User: What surface does this minibinder cover on its target, a putative hemicentin-2-like protein from Penaeus vannamei?

Target, possibly a single domain: MNLPLSPAVPMSSAYGVSGAPGKLPCVVIQRQLRDTPVLVLWYKDGARLPFFTLDLRESGDKKEFVDHDVRGRVRSDISGSFLAFDPLVGSDTGIYKCRVDFENSPTLAALVNLTVYGKEAVVVVDA

Starting binder: NMSEKELKKLLKELKKKMIERMDAGKASIEALVEDYEKAMKMVFKFAEEEEKKGKKKETTFKLYEEILEPLKKKIEEMESQ

Here is the predicted structure of the unmutated complex.
Amino acid sequence: MNLPLSPAVPMSSAYGVSGAPGKLPCVVIQRQLRDTPVLVLWYKDGARLPFFTLDLRESGDKKEFVDHDVRGRVRSDISGSFLAFDPLVGSDTGIYKCRVDFENSPTLAALVNLTVYGKEAVVVVDA
Amino acid sequence: NMSEKELKKLLKELKKKMIERMDAGKASIEALVEDYEKAMKMVFKFAEEEEKKGKKKETTFKLYEEILEPLKKKIEEMESQ
Repeated sequence: MNLPLSPAVPMSSAYGVSGAPGKLPCVVIQRQLRDTPVLVLWYKDGARLPFFTLDLRESGDKKEFVDHDVRGRVRSDISGSFLAFDPLVGSDTGIYKCRVDFENSPTLAALVNLTVYGKEAVVVVDA
Repeated sequence: NMSEKELKKLLKELKKKMIERMDAGKASIEALVEDYEKAMKMVFKFAEEEEKKGKKKETTFKLYEEILEPLKKKIEEMESQ
């Protein structure tokens, strides 16, 4: 399946501090939906394969595929509305894509540009 | 209406075929990504059917760890060179 880039792929920004928690919004999920989402897939820096996939079917248990390297510090809420890091690390800086597959509608995607700052950046912001 | 054993066998055969194509230099990255996505969706569809039967999702997680994630890493290695 070839998934073309959406003509109107939205881009948002997220910021965090190394060692602290952070979240990346999946704006596709967060906006008003007209169809039932089935999967949320997360990609980093133009990767062709996702590092995180969430099955959104109604159940008591979350069903997710999480790459071993990030398992334990990266998770999603049950609705798929964000991807949470706890903690963030500097190497998490990058451009992320959330892709949402629906029951009946074409796949949609959105981008998040995450910047993770070192501890010294927090001190500067106080000024 | 596929059983766990049938699904696992099918995924292992798909993985073997995909690795053979990679080793033979006959694989495009685009085709491998497409085939991987189909396999992933088969696992999620199976998990949905098992949940309707009141069964736990442990098979899905095991299939990802044993078959899908290693296959994904192999494709990523080929892509990076």

Model: Its second and third helices cover a patch of strands and loops, where the target's hydrophobic Leu39, Leu49 and Phe65 lie among charged residues such as Arg48, Lys63, Asp67 and Arg71. All structures and binding effects here are predictions, not measurements.

User: In the first round, what does aspartate in place of the binder's Glu69 do to binding?

Model: It weakens predicted binding. On helix 3, Glu69 forms a salt bridge with target Arg71 and hydrogen-bonds to the backbone of target His68. The shorter aspartate may struggle to reach them, though the variant's placement is uncertain.

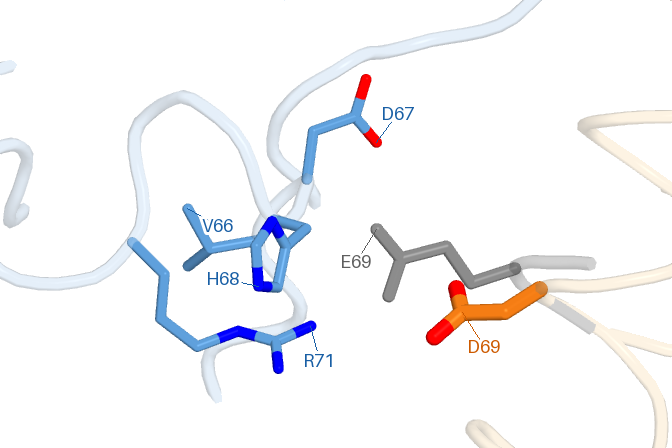
Aspartate (orange) in place of Glu69 (gray), with target Asp67, His68 and Arg71 (blue). The close-ups each come from a single predicted structure, whose polar contacts are dashed; some don't hold up in repeat predictions, and the text doesn't count them.

User: Is a variant with aspartate in place of Glu48, glutamine in place of Leu68 and serine in place of Glu79 worth synthesizing for tighter binding?

Model: No, it is predicted to bind far worse. In the current lead, Glu48 and Glu79 pair with target Arg57 and Arg48 respectively, while Leu68 rests against target Phe65. No reliable pose emerges, and no single replacement can be blamed.

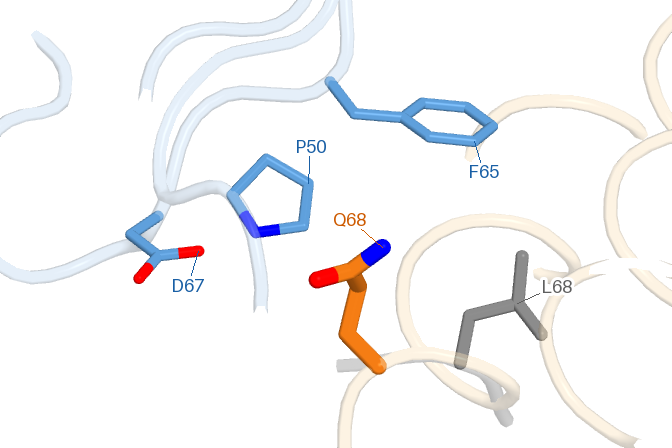
Glutamine in place of Leu68, overlaid on the earlier pose beside target Pro50, Phe65 and Asp67.

User: Would glutamate in place of Val43, asparagine in place of Glu65 and leucine in place of Glu79 beat the current lead?

Model: Probably not; the prediction falls far short. Val43 touches target Phe65, and the original glutamates pair with target Arg71 and Arg48. Burying a charge against an aromatic ring could be costly, but the new contacts are unresolved.

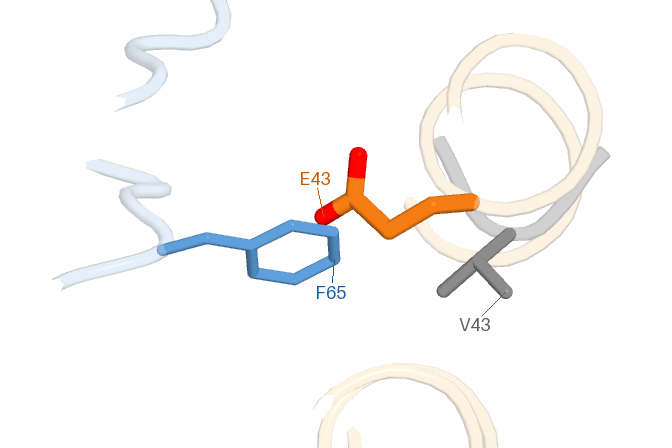
Glutamate in place of Val43, overlaid on the earlier pose beside target Phe65.

User: What happens with valine in place of Glu34, glutamine in place of Glu69 and asparagine in place of Lys72?

Model: Predicted binding drops sharply, with no dependable pose. Glu34 has no steady partner, but Lys72 lies against target Leu49 and pairs with target Asp67. Removing its charge along with Glu69's plausibly spoils helix 3's match to that loop.

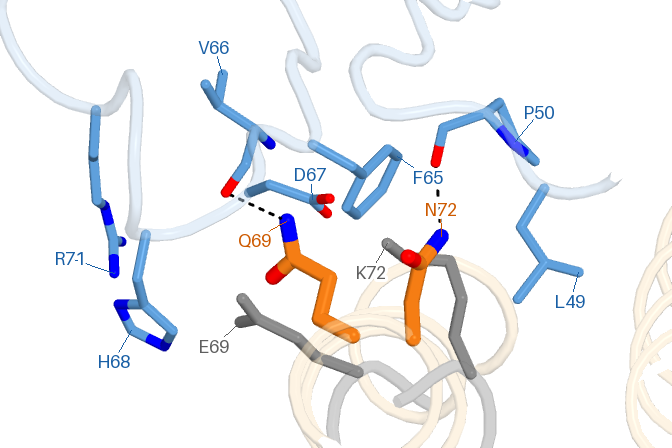
Glutamine in place of Glu69 and asparagine in place of Lys72, with target Leu49, Asp67 and Arg71.

User: Is glutamine in place of Ile29 worth making?

Model: No, it is expected to bind worse. Both side chains lean from helix 2 onto target Arg48, so the contacts alone don't explain the loss. Perhaps isoleucine better suits the arginine's hydrocarbon stem.

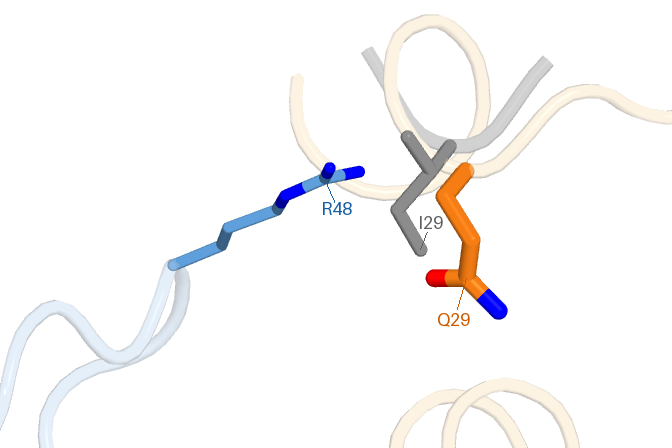
Glutamine in place of Ile29, with target Arg48.

User: If built, would a variant with isoleucine in place of Val43 and phenylalanine in place of Leu68 come out ahead?

Model: Probably not; its computed binding falls short. Both original residues nestle against target Phe65. The replacements remain hydrophobic but are larger, so crowding is possible, although there is no trustworthy pose to confirm it.

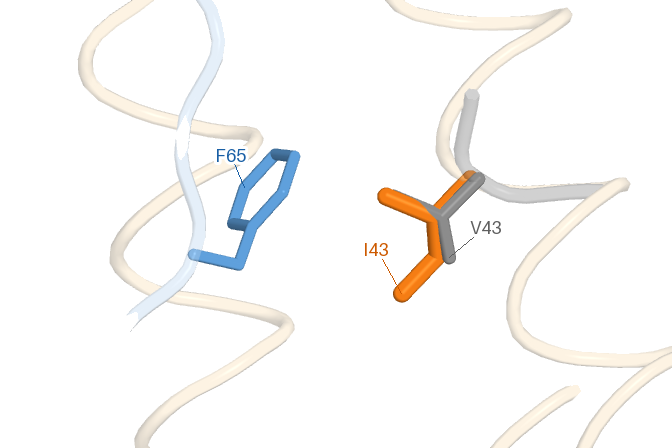
Isoleucine in place of Val43, with target Phe65.

User: What do glutamine in place of Lys57 and lysine in place of Glu65 do?

Model: They greatly weaken modelled binding. Lys57, in a binder loop, touches target Lys63, and Glu65 pairs with target Arg71. A lysine facing that arginine could be repelled, but the pose is uncertain and either replacement may contribute.

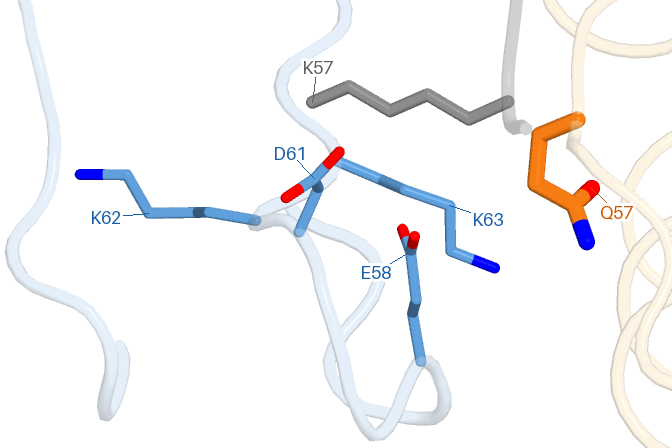
Glutamine in place of Lys57, with target Lys62 and Lys63.

User: Should I synthesize the variant with asparagine in place of Glu30 and glutamate in place of Lys72?

Model: No, predicted binding is far worse. Glu30 forms a salt bridge with target Arg48, as Lys72 does with target Asp67. The variant cannot be placed reliably, but it presumably gives up the first attraction and turns the second into repulsion.

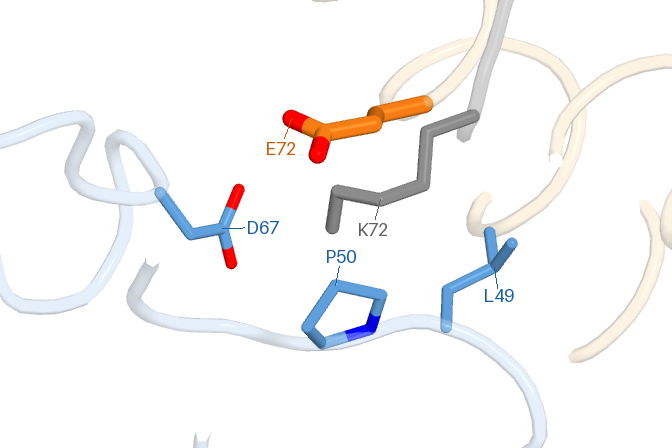
Glutamate in place of Lys72, with target Leu49, Pro50 and Asp67.

User: Would aspartate in place of both Glu69 and Glu79 outdo the current lead?

Model: Probably not; it is predicted to fall short. Binder Asp79 keeps the salt bridge to target Arg48. Binder Asp69, however, loses target His68 and Arg71 while staying near the negative target Asp67. Together with the first round, this suggests position 69 needs glutamate's reach.

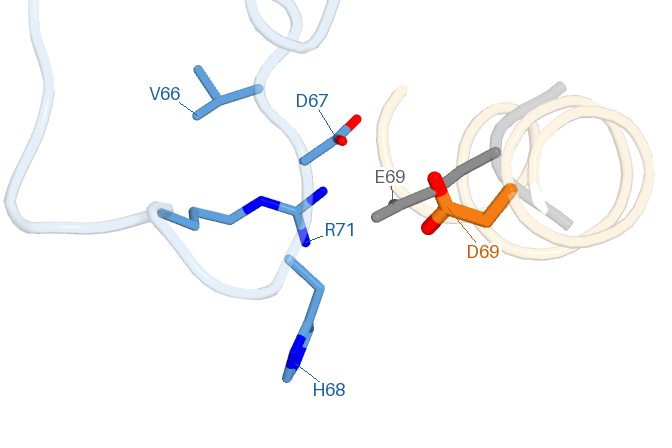
Aspartate in place of Glu69, with target Asp67, His68 and Arg71.

User: How does serine in place of Lys73 affect binding?

Model: Computed binding weakens. From helix 3, Lys73 forms salt bridges with target Asp67 and Asp69, whereas the short, neutral serine finds no lasting partner. Elsewhere, binder Phe44 loses touch with target Asp55.

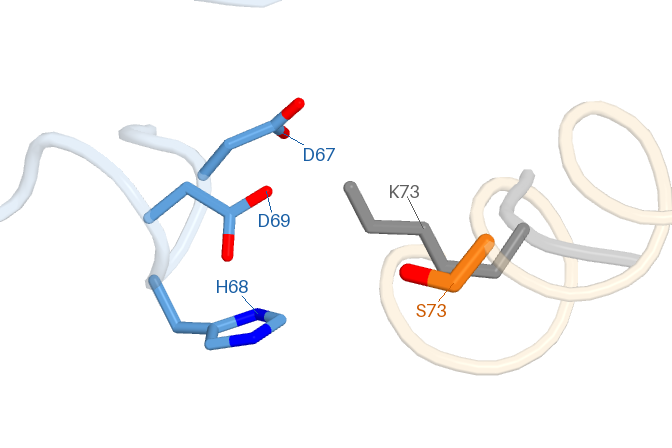
Serine in place of Lys73, with target Asp67, His68 and Asp69.

User: Is it worth combining aspartate in place of Lys41, aspartate in place of Glu48 and lysine in place of Tyr64?

Model: No, expected binding is far worse. Lys41 pairs with target Asp101 and Glu48 with target Arg57, while Tyr64 lies against target Phe65 and hydrogen-bonds to target Asp67. Reversing a charge or losing the ring could hurt, but no settled pose distinguishes the causes.

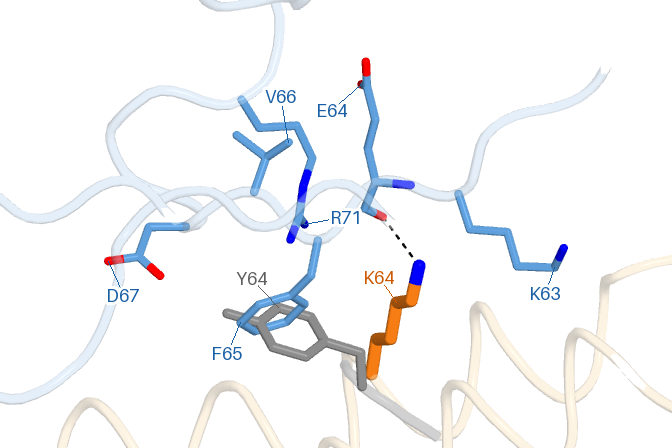
Lysine in place of Tyr64, with target Phe65, Val66 and Asp67.

User: Assuming it were built, would glutamate in place of Lys73 beat the current lead?

Model: Probably not; modelled binding is weaker. The salt bridges to target Asp67 and Asp69 vanish, and glutamate only grazes target His68. Since serine also loses ground, this acidic loop seems to prefer a positive partner.

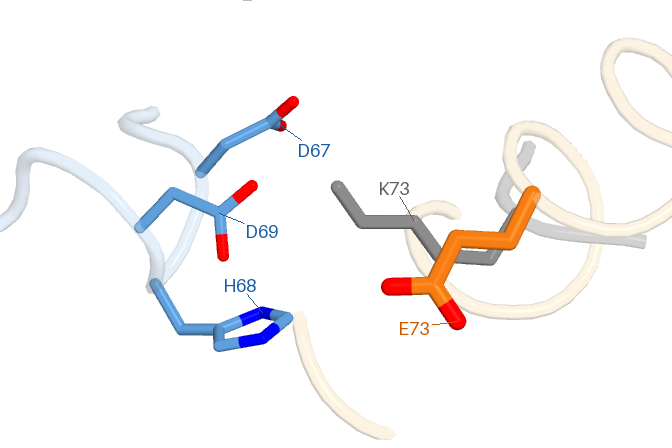
Glutamate in place of Lys73, with target Asp67, His68 and Asp69.

User: What does arginine in place of Glu76 do?

Model: Nothing notable; predicted binding holds steady. On helix 3, arginine turns a like-charge encounter with target Asp67 into a salt bridge and hydrogen-bonds to the backbone of target Pro50. Packing against target Arg48 shifts from binder Glu79 to Glu30. The contacts look better without explaining the tie, and Glu76 stays.

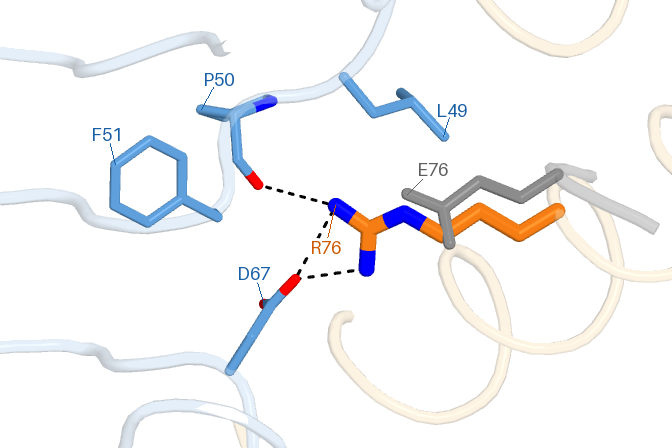
Arginine in place of Glu76, with target Pro50 and Asp67.

User: Is aspartate in place of Glu48 worth synthesizing on its own?

Model: Yes, likely; predicted binding improves, making this the current lead. The reason is unclear, since this helix 2 position loses its salt bridge to target Arg57 and sits near the negative target Glu58. A new hydrogen bond from binder Glu69 to target His68 may help. The earlier combinations containing this replacement conceal its benefit.

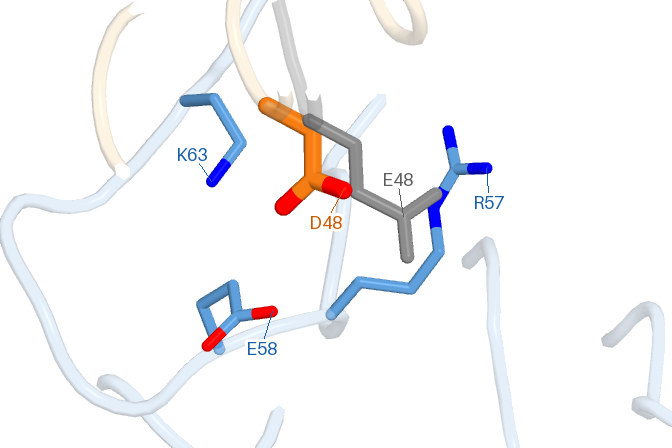
Aspartate in place of Glu48, with target Arg57, Glu58 and Lys63.

User: Would methionine in place of Ile29, glutamate in place of Lys41 and glutamine in place of Lys52 improve on that?

Model: Probably not; the prediction is far worse. Met29 still touches target Arg48, and Gln52 gains a hydrogen bond to target Glu58. But position 41 loses target Leu39 and Asp101, and binder Lys73 loses its bridge to target Asp67. Those losses may dominate, though no replacement is isolated.

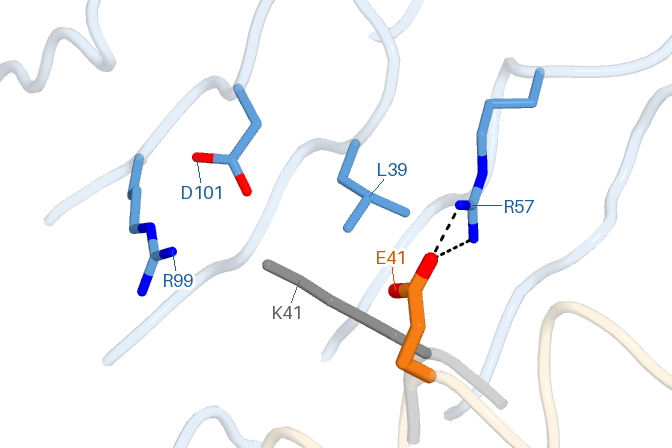
Glutamate in place of Lys41, with target Leu39, Arg99 and Asp101.

User: What comes of glutamine in place of Phe61 and alanine in place of Glu65?

Model: Computed binding stays about level, so neither is kept. Phe61, on helix 3, only brushes the target, whereas glutamine hydrogen-bonds to the backbone of target Glu64 and touches target Phe65. Alanine gives up the salt bridge to target Arg71, so gain and loss may cancel.

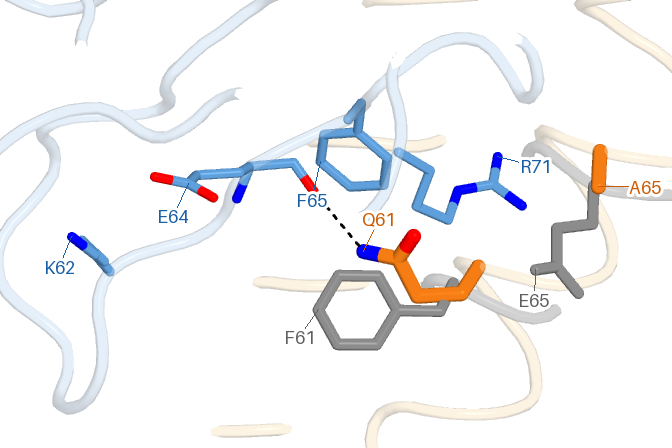
Glutamine in place of Phe61 and alanine in place of Glu65, with target Glu64, Phe65 and Arg71.

User: Is glutamine in place of Phe61 worth making with phenylalanine in place of Leu63?

Model: Yes, it is predicted to bind better, and both join the current lead. Gln61 hydrogen-bonds to the backbone of target Val66, which phenylalanine's side chain cannot do. Binder Phe44 gains contact with target Glu64, while binder Glu51 loses its bridge to target Lys63. Position 63 has no steady target contact before or after, but could contribute indirectly.

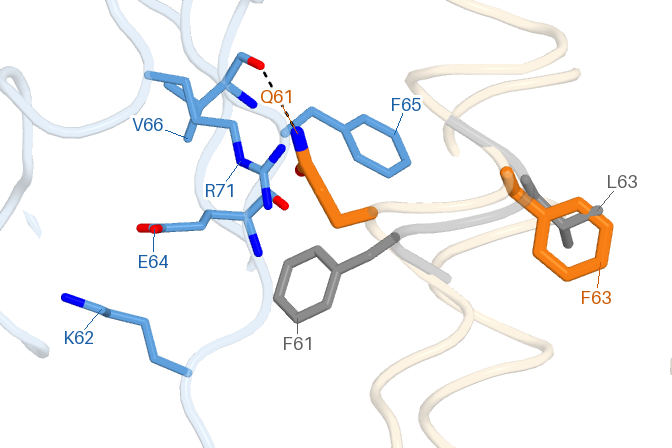
Glutamine in place of Phe61 and phenylalanine in place of Leu63, with target Glu64, Phe65 and Val66.

User: Would isoleucine in place of Phe44, alanine in place of Lys53 and leucine in place of Met78 beat the current lead?

Model: Most likely, yes; modelled binding improves, and all three are kept. On helix 2, Ile44 retains target Leu39 and Asp55 but sheds the ring's other contacts, including target Phe65. Positions 53 and 78 stay off the interface. Binder Glu51 regains target Lys63 and binder Lys52 meets target Glu58, while binder Glu37 loses its bridge to target Arg99. A smaller side chain may let the helix resettle, but credit belongs to the combination.

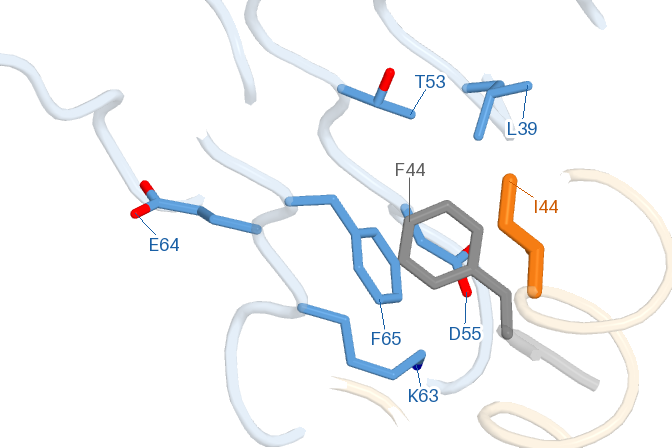
Isoleucine in place of Phe44, with target Leu39, Asp55 and Phe65.

User: Which design is best overall?

Model: That one, carrying Ile44, Asp48, Ala53, Gln61, Phe63 and Leu78. It is predicted to bind far better than the start, with a confidently modelled interface.

Its sequence: NMSEKELKKLLKELKKKMIERMDAGKASIEALVEDYEKAMKMVIKFADEEEKAGKKKETTQKFYEEILEPLKKKIEELESQ

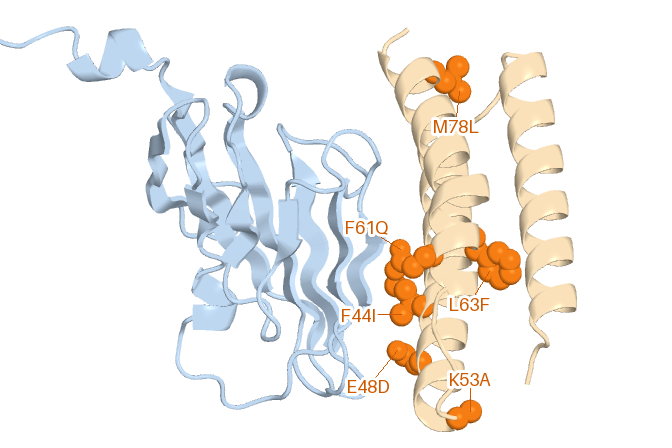
The final complex, with the target pale blue, the binder pale orange and changed side chains as orange spheres.

User: What does this target want from a binder?

Model: The predictions favor hydrophobic cover for target Phe65 from binder Met40, Val43 and Tyr64, for target Leu49 from binder Val33, Tyr36 and Ile75, and for target Leu39 from binder Ile44.

Around that, they favor long, complementary charges: binder Glu30 and Glu79 for target Arg48, binder Glu65 and Glu69 for target Arg71, and binder Lys72 and Lys73 for target Asp67 and Asp69. Binder position 48 does better with the shorter aspartate, which ends up paired with target Lys63, and binder Gln61 offers a hydrogen bond to the target's backbone.

They argue against shortening binder Glu69, removing Lys73's positive charge or putting glutamine at 29. More tentatively, since the evidence comes from combinations, avoid acids at binder positions 41, 43 and 72, and added bulk at 43 and 68.